# An antibody Fv against an HPt domain-containing protein

The starting design is an antibody Fv whose heavy chain (HC) and light chain (LC) both contact the target, an HPt domain-containing protein from Bacteroidota. Every structure and effect on binding here comes from computation rather than experiment.

Target sequence: MDIKWNTSLLDLKNLIGISRGDPDQILKYLEQFQKLIPPRLAQLQQGLGKKDREMIRKIVHQMSPQLQFFGIEGIGTTITRLEFEYETLPMEELEDLVKHLIINLESALLEIVRIIRTYFK

Starting design: VH: EVQLQQSGAELVRPGSSVKISCKGSGYTDNGFFMNWVKQRPGQGLEWIGQIHLYYGITNYNGKFKGKATLTADKSSSTAYMQLSSLTSEDSAVYFCASSTFKRGGAMAFWGQGTSVTVSS VL: DIVLTQSPASLTVSLGQRATISCRASESVYSYGNNRLHWYQQKPGQPPKLLIYRASTLHSGIPARFSGSGSRTDFTLTINPVEADDVATYYCQQDGGHSRTFGGGTKLEIK

This is the structural model for those sequences.
């Protein structure tokens, strides 16, 4: 297996740069992400089930700075639309955006588990 | 296992520049940062800086900003260090050393060293 | 920059005895749960060789007679028993700060 740090879902450039390459700091942030995301996924599923636009927007707003920090690919537009357009989006389209976010967060979580196992432990 | 091979010895004139290379092979877990270390004859070790081989992120010892420039070619797993405006103070052996996250960022793999001699 | 002060500058021991080398940091090298201090051995004409990382973890392939201890600012490398192959200069190195720095080295000789 050719492991040159490449990941398909995460751009870790920002995390590595801020940490100045400190592996213990990087690992600590990755582990913090592991702890953070499952409760947020549960909250998003609940908001989706209730069709609660305000709940969804609140959860997304709380997550946004943390997601920016971890460089998760392909969700930036989804986050922006859920934050800005939540009141006016057709419900079917809002639900599709939330489902897209959930799928990408689940995939990112799996990738972080793989990164920790492969490169740190 | 990771192996680092450095380019050969350099004899250069004051005021010129030199570029030395460090090619890595055998990466299985992570040799993500290539470090450069200076050792003058009979002296201790000085860290110059590091470069991330994939992302190109650099960190320098402030003493070497303006003196050393680190670059990398990730497709060939090769790191480069250019030293500019050479003086006799730059005459030294220069080591590349790979640090990995599994070993706490310690420099576990070292090249054989490249001797740079600046003479008039 | 964090200054690392090694003592002694040189050390002469008999075969089979214990050698103890000290490294003191000008400020703590404890960062994110670990002591960011590493030990290297360098023989003449060779690159440095990693012995100990994170203060006390023995690197793969290094004999168990090498050990490290200490925390935050005060660290010790112990060689017990000293063997002929241990004639070298030993360096501590930290990466708990913004820049990596080395101690001045300790030369070990056998009498």
């Amino acid at each position: 297996m050719d492991i040159k740090w490449n990941t398909s879902l995460l751009d870790l450039k920002n995390l590595i740069g801020i940490s100045r390459g400190d592996p213990d700091q990087i690992l600590k942030y990755l582990e913090q992400f592991q702890k953070l995301i499952p409760p947020r996924l549960a909250q998003l599923q609940q908001g989706l089930g209730k069709k609660d636009r305000e709940m969804i927007r609140k959860i997304v707003h709380q997550m946004s700075p943390q997601l920016q920090f971890f460089g998760i690919e392909g969700i930036g537009t989804t986050i922006t639309r859920l934050e800005f357009e939540y009141e006016t989006l057709p419900m079917e389209e809002l639900e599709d955006l939330v489902k897209h976010l959930i799928i990408n967060l689940e995939s990112a979580l799996l990738e972080i588990v793989r990164i920790i196992r492969t490169y740190f432990k | 296992e990771v192996q680092l091979q450095q380019s050969g010895a350099e004899l250069v004139r004051p005021g010129s520049s030199v570029k030395i290379s460090c090619k890595g092979s055998g990466y299985t877990d992570n040799g993500f940062f290539m470090n450069w270390v200076k050792q003058r004859p009979g002296q201790g070790l000085e860290w110059i800086g590091q470069i991330h081989l994939y992302y190109g992120i650099t960190n320098y010892n402030g003493k070497f900003k303006g003196k050393a420039t680190l670059t990398a070619d990730k497709s060939s797993s090769t790191a480069y260090m250019q030293l500019s405006s050479l003086t006799s103070e730059d005459s030294a052996v220069y080591f590349c050393a790979s640090s990995t996250f599994k070993r706490g960022g310690a420099m576990a793999f070292w090249g054989q060293g490249t001797s740079v001699t600046v003479s008039s | 920059d964090i200054v690392l002060t090694q003592s002694p500058a040189s050390l002469t021991v008999s075969l089979g005895q214990r050698a103890t080398i000290s490294c003191r940091a000008s400020e703590s090298v404890y960062s994110y749960g670990n002591n960011r201090l590493h030990w290297y051995q360098q023989k003449p004409g060779q690159p440095p060789k990693l012995l100990i990382y994170r203060a006390s973890t023995l690197h793969s392939g290094i004999p168990a007679r090498f050990s490290g201890s200490g925390s935050r600012t005060d660290f010790t490398l112990t060689i017990n028993p000293v063997e002929a192959d241990d004639v070298a200069t030993y360096y501590c190195q930290q990466d708990g700060g913004h820049s990596r720095t080395f101690g001045g080295g300790t030369k070990l000789e056998i009498k």

Numbering runs sequentially along each chain, not by an antibody scheme. The HC loops cover a hydrophobic surface around target Trp5 and Ile16, while the LC faces target Asp22 and Asp24. Each round alters the template, meaning the best design so far.

## The acidic patch and its surroundings

Could LC R36Y cost the binder some of its grip on the target?

Yes, the predicted grip loosens sharply. LC Arg36 forms salt bridges with target Asp22 and Asp24, which neutral tyrosine cannot replace. The variant has no reliable pose, but lost charge is the likely cause.

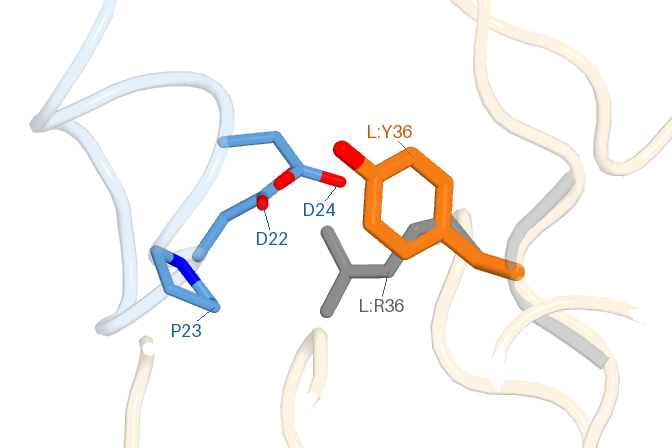
LC R36Y is overlaid on the earlier pose near target Asp22, Pro23 and Asp24, with the old side chain gray, the new orange and the target blue. These views use one predicted model apiece and draw its polar contacts as dashes; only those that persist from model to model count as bonds in the text.

Gain, loss or no change from HC F101M + LC N34K + LC R36M?

A large predicted loss. In the template, HC Phe101 packs against target Trp5, Pro23, Ile26 and Phe120, and LC Asn34 hydrogen-bonds to target Asp24. Removing that ring, that amide and the charge at LC 36 leaves no dependable pose, and any of them could be responsible.

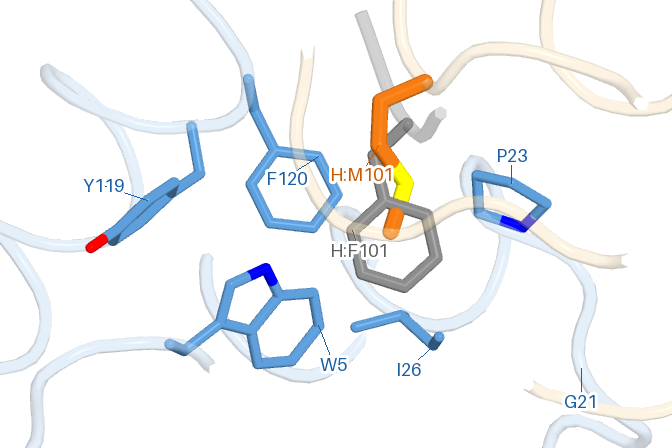
HC F101M is shown with target Trp5, Pro23, Ile26 and Phe120.

In the computational model, does HC T28S + LC Y32D + LC R54P tighten or loosen the complex?

It loosens the modelled complex greatly, leaving the pose uncertain. HC Thr28 has no steady contact, but LC Tyr32 rests on target Asp24, Gln25 and Lys28, and LC Arg54 pairs with Asp24. Adding an acid while removing a base plausibly clashes with this negative patch.

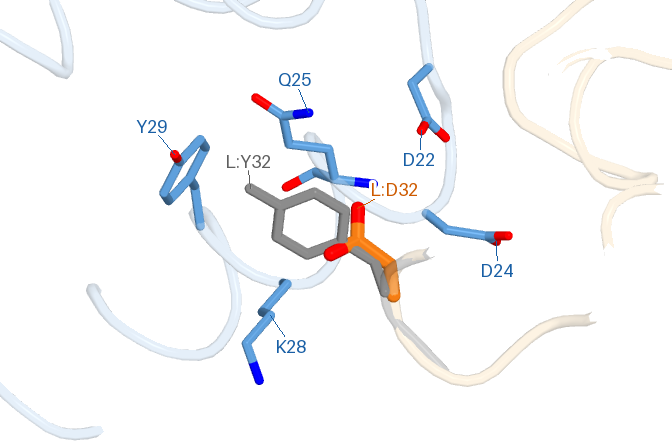
LC Y32D is overlaid on the earlier pose beside target Asp24, Gln25 and Lys28.

Can you help me understand how HC G105A + LC S31G + LC Y32W affects recognition?

Predicted recognition suffers. HC Gly105 only grazes target Pro23, and LC Ser31 brushes the aspartates. The added methyl or bulkier ring might crowd the interface, but without a trustworthy pose the cause stays open.

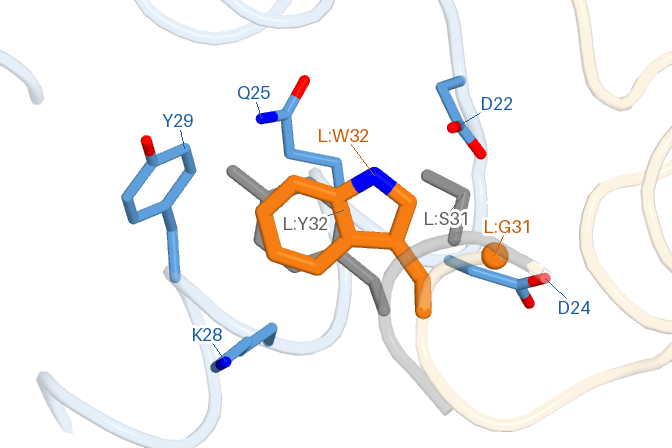
LC Y32W and LC S31G appear near target Asp22, Asp24, Gln25 and Lys28.

## The hydrophobic surface and its borders

How does predicted affinity change with HC Y55F + HC G104A + LC Y32V?

Predicted affinity falls steeply, and no clear pose emerges. HC Tyr55 lies against target Trp5, Leu12, Lys13 and Ile16 and hydrogen-bonds to the Leu12 backbone. Phenylalanine lacks the hydroxyl for that bond, though shrinking LC Tyr32 or enlarging HC Gly104 near target Pro23 may also matter.

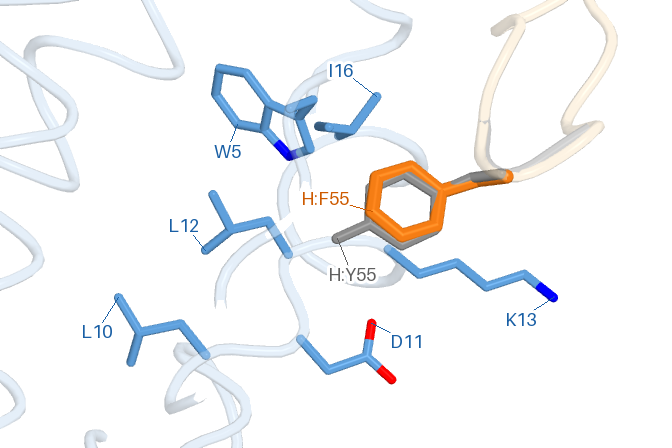
HC Y55F is overlaid on the earlier pose among target Trp5, Leu12, Lys13 and Ile16.

Assume HC H52F is introduced. Is binding predicted to drop?

No, it is predicted to rise greatly, and this becomes the template. Histidine packs only against target Ile16, whereas phenylalanine also reaches Trp5. HC Phe101 now meets Ile16 too, and LC Arg100 bonds to the target Arg20 backbone, although contacts with target Tyr119 and Gly17 slip elsewhere. A larger, nonpolar ring probably fills this greasy surface better.

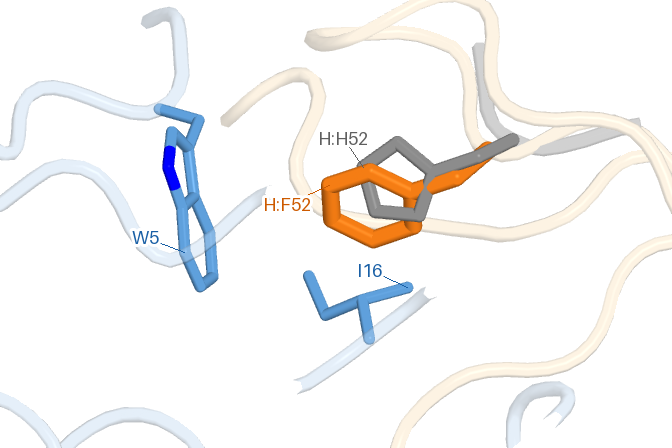
HC H52F is shown with target Trp5 and Ile16.

Could HC D29N + HC N30S + HC Q50R weaken the binder's grip?

Yes, the predicted grip loosens drastically. In the template, HC Asp29 hydrogen-bonds to target Tyr119, HC Asn30 touches target Lys4 and Trp5, and HC Gln50 skims target Arg20. Arginine at HC 50 might repel Arg20, but no reliable pose is available to show it.

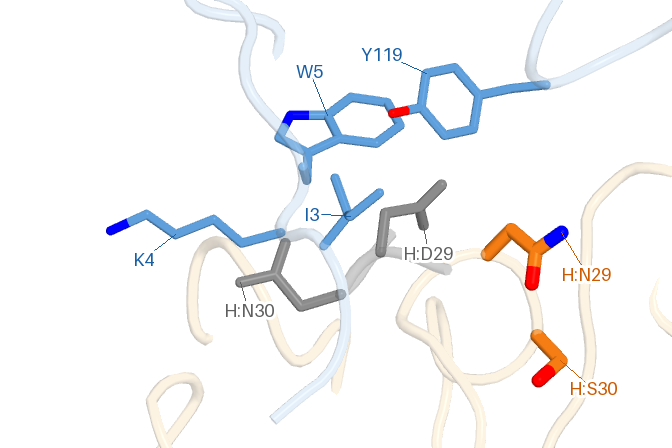
HC N30S and HC D29N are overlaid on the earlier pose by target Lys4, Trp5 and Tyr119.

Gain, loss or no change from HC G26S + HC F33I + LC R100I?

A heavy predicted loss, with the pose unresolved. HC Gly26 has no lasting contact, but HC Phe33 covers target Ile16 and Gly21, which branched isoleucine may do poorly. LC 100 also gives up the side chain that bonds to the target Arg20 backbone, so the blame cannot be assigned.

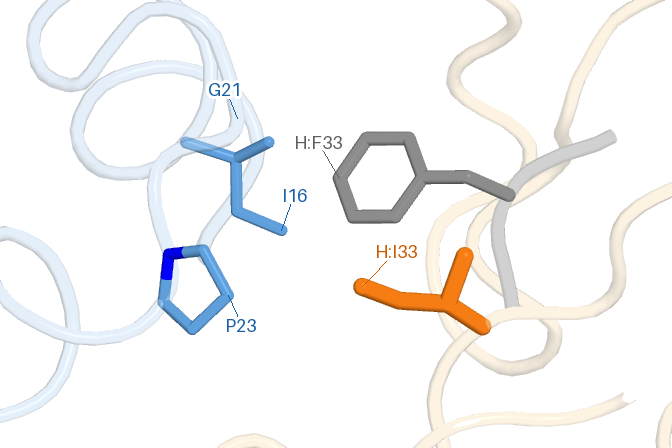
HC F33I appears beside target Ile16, Gly21 and Pro23.

## Across the two patches

In the model, does HC I57L + LC R36K + LC R100K tighten or loosen the complex?

It tightens the modelled complex, and all three substitutions enter the template. HC Leu57 keeps the contacts with target Lys13 and Ile16. LC Lys36 preserves both salt bridges, suggesting that positive charge is what tyrosine and methionine lack. LC Lys100 loses the bond to target Arg20, while LC His98 gains packing there. These mixed changes do not clearly explain the improvement.

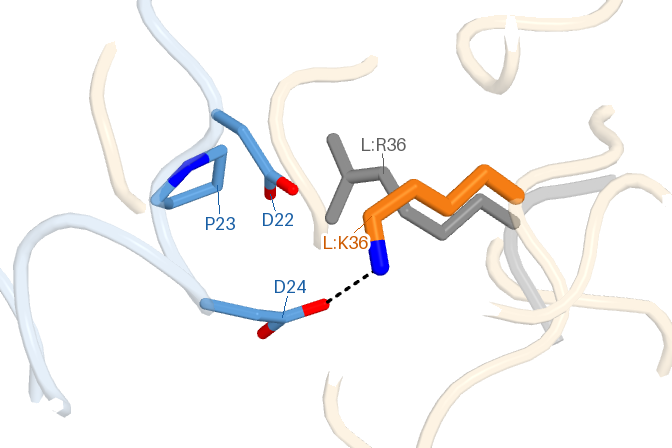
LC R36K is shown with target Asp22, Pro23 and Asp24.

Can you explain what HC D29E + HC Y55K + HC L57Y does to recognition?

Predicted recognition suffers badly, with no dependable pose. Lysine at HC 55 removes a well-packed ring and may bring positive charge near target Lys13. The longer side chains at HC 29 and 57 could also disturb contacts with target Tyr119 and Ile16, respectively.

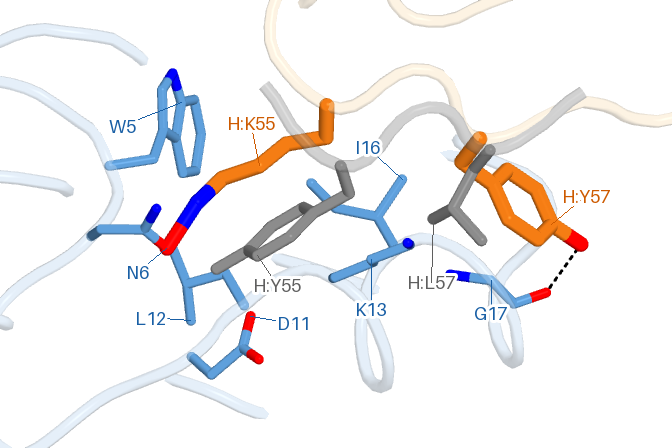
HC Y55K and HC L57Y appear near target Trp5, Leu12, Lys13 and Ile16.

## The rim of the interface

What change in predicted affinity results from HC D29S?

Predicted affinity holds about steady, so the template stays. Aspartate hydrogen-bonds to target Tyr119 and the Trp5 backbone, whereas serine only brushes them. Those bonds seem dispensable, or perhaps are offset as HC Phe33 regains contact with target Ile16.

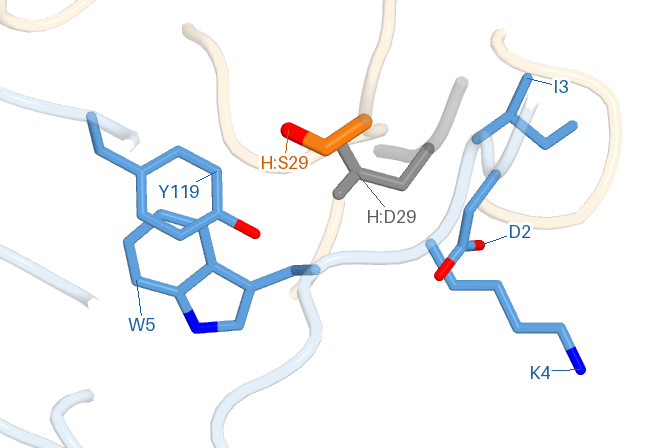
HC D29S is shown by target Ile3, Lys4, Trp5 and Tyr119.

Assume HC L57R + HC N59Y + LC N34Y is introduced. Is binding predicted to drop?

Yes, it is predicted to drop. HC Arg57 abandons target Lys13 and Ile16 and merely grazes Gly17, while LC Tyr34 loses asparagine's hydrogen bond to target Asp24. HC Tyr59 adds a bond to the target Ile16 backbone, apparently too little to compensate.

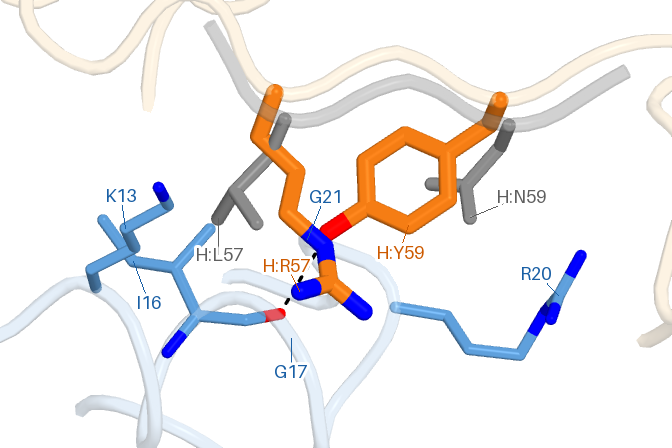
HC N59Y and HC L57R appear with target Lys13, Ile16, Gly17 and Arg20.

Could HC G31A + HC F32Y + LC V29I cost the binder some grip?

No, the predicted grip tightens, and the set joins the template. HC Gly31 hardly reaches target Trp5, but alanine packs against both Trp5 and Tyr119. The other two positions make no steady contact before or after. The added methyl is a plausible contributor, though it is not tested alone.

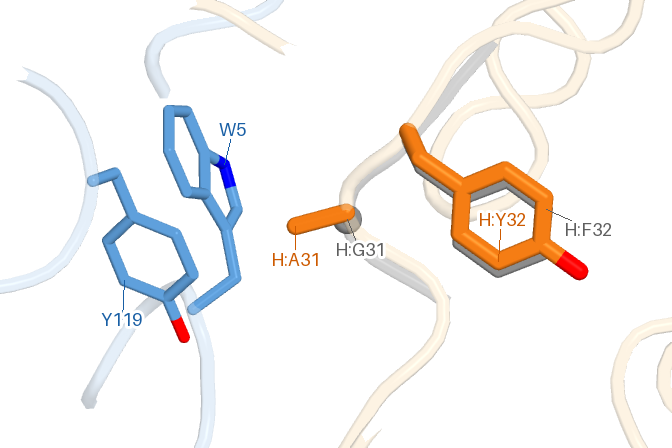
HC G31A and HC F32Y are shown with target Trp5 and Tyr119.

Gain, loss or no change from LC Y32R?

Essentially no predicted change, and the template stands. Arginine still touches target Asp24 but loses tyrosine's contacts with Gln25 and Lys28. New hydrogen bonds from HC Tyr54 to target Thr7 and from HC Asn59 to the target Arg20 backbone may balance this. A ring is apparently optional here.

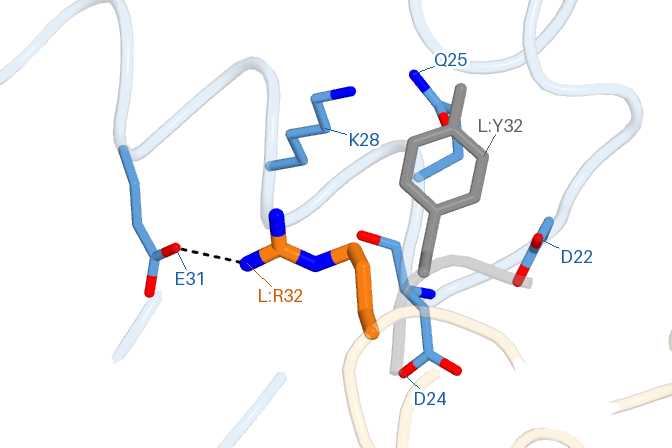
LC Y32R appears near target Asp24, Gln25 and Lys28.

## What this target wants

The best design carries HC G31A + F32Y + H52F + I57L and LC V29I + R36K + R100K. It has a confidently modelled interface and is predicted to bind far better than the start.

Final design: VH: EVQLQQSGAELVRPGSSVKISCKGSGYTDNAYFMNWVKQRPGQGLEWIGQIFLYYGLTNYNGKFKGKATLTADKSSSTAYMQLSSLTSEDSAVYFCASSTFKRGGAMAFWGQGTSVTVSS VL: DIVLTQSPASLTVSLGQRATISCRASESIYSYGNNKLHWYQQKPGQPPKLLIYRASTLHSGIPARFSGSGSRTDFTLTINPVEADDVATYYCQQDGGHSKTFGGGTKLEIK

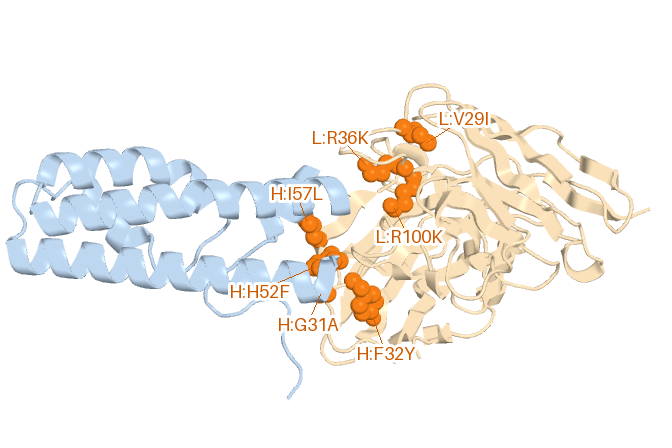
The final complex shows the target in pale blue, the binder in pale orange and side chains that differ from the start as orange spheres.

The predictions favor hydrophobic cover over target Trp5 and Ile16. Phenylalanine at HC 52 has the clearest support, alongside Phe33, Phe101, the hydrogen-bonding Tyr55, an aliphatic residue at HC 57 and a small alanine at HC 31. Facing target Asp22 and Asp24, they favor lysine or arginine at LC 36, backed by LC Arg54 and Asn34. HC 29 tolerates serine, and LC 32 tolerates arginine.

The main thing to avoid is losing the positive charge at LC 36. Adding an acid near target Asp24, replacing the central HC rings or putting charge on the hydrophobic surface also looks unfavorable, although that evidence comes only from combined substitutions.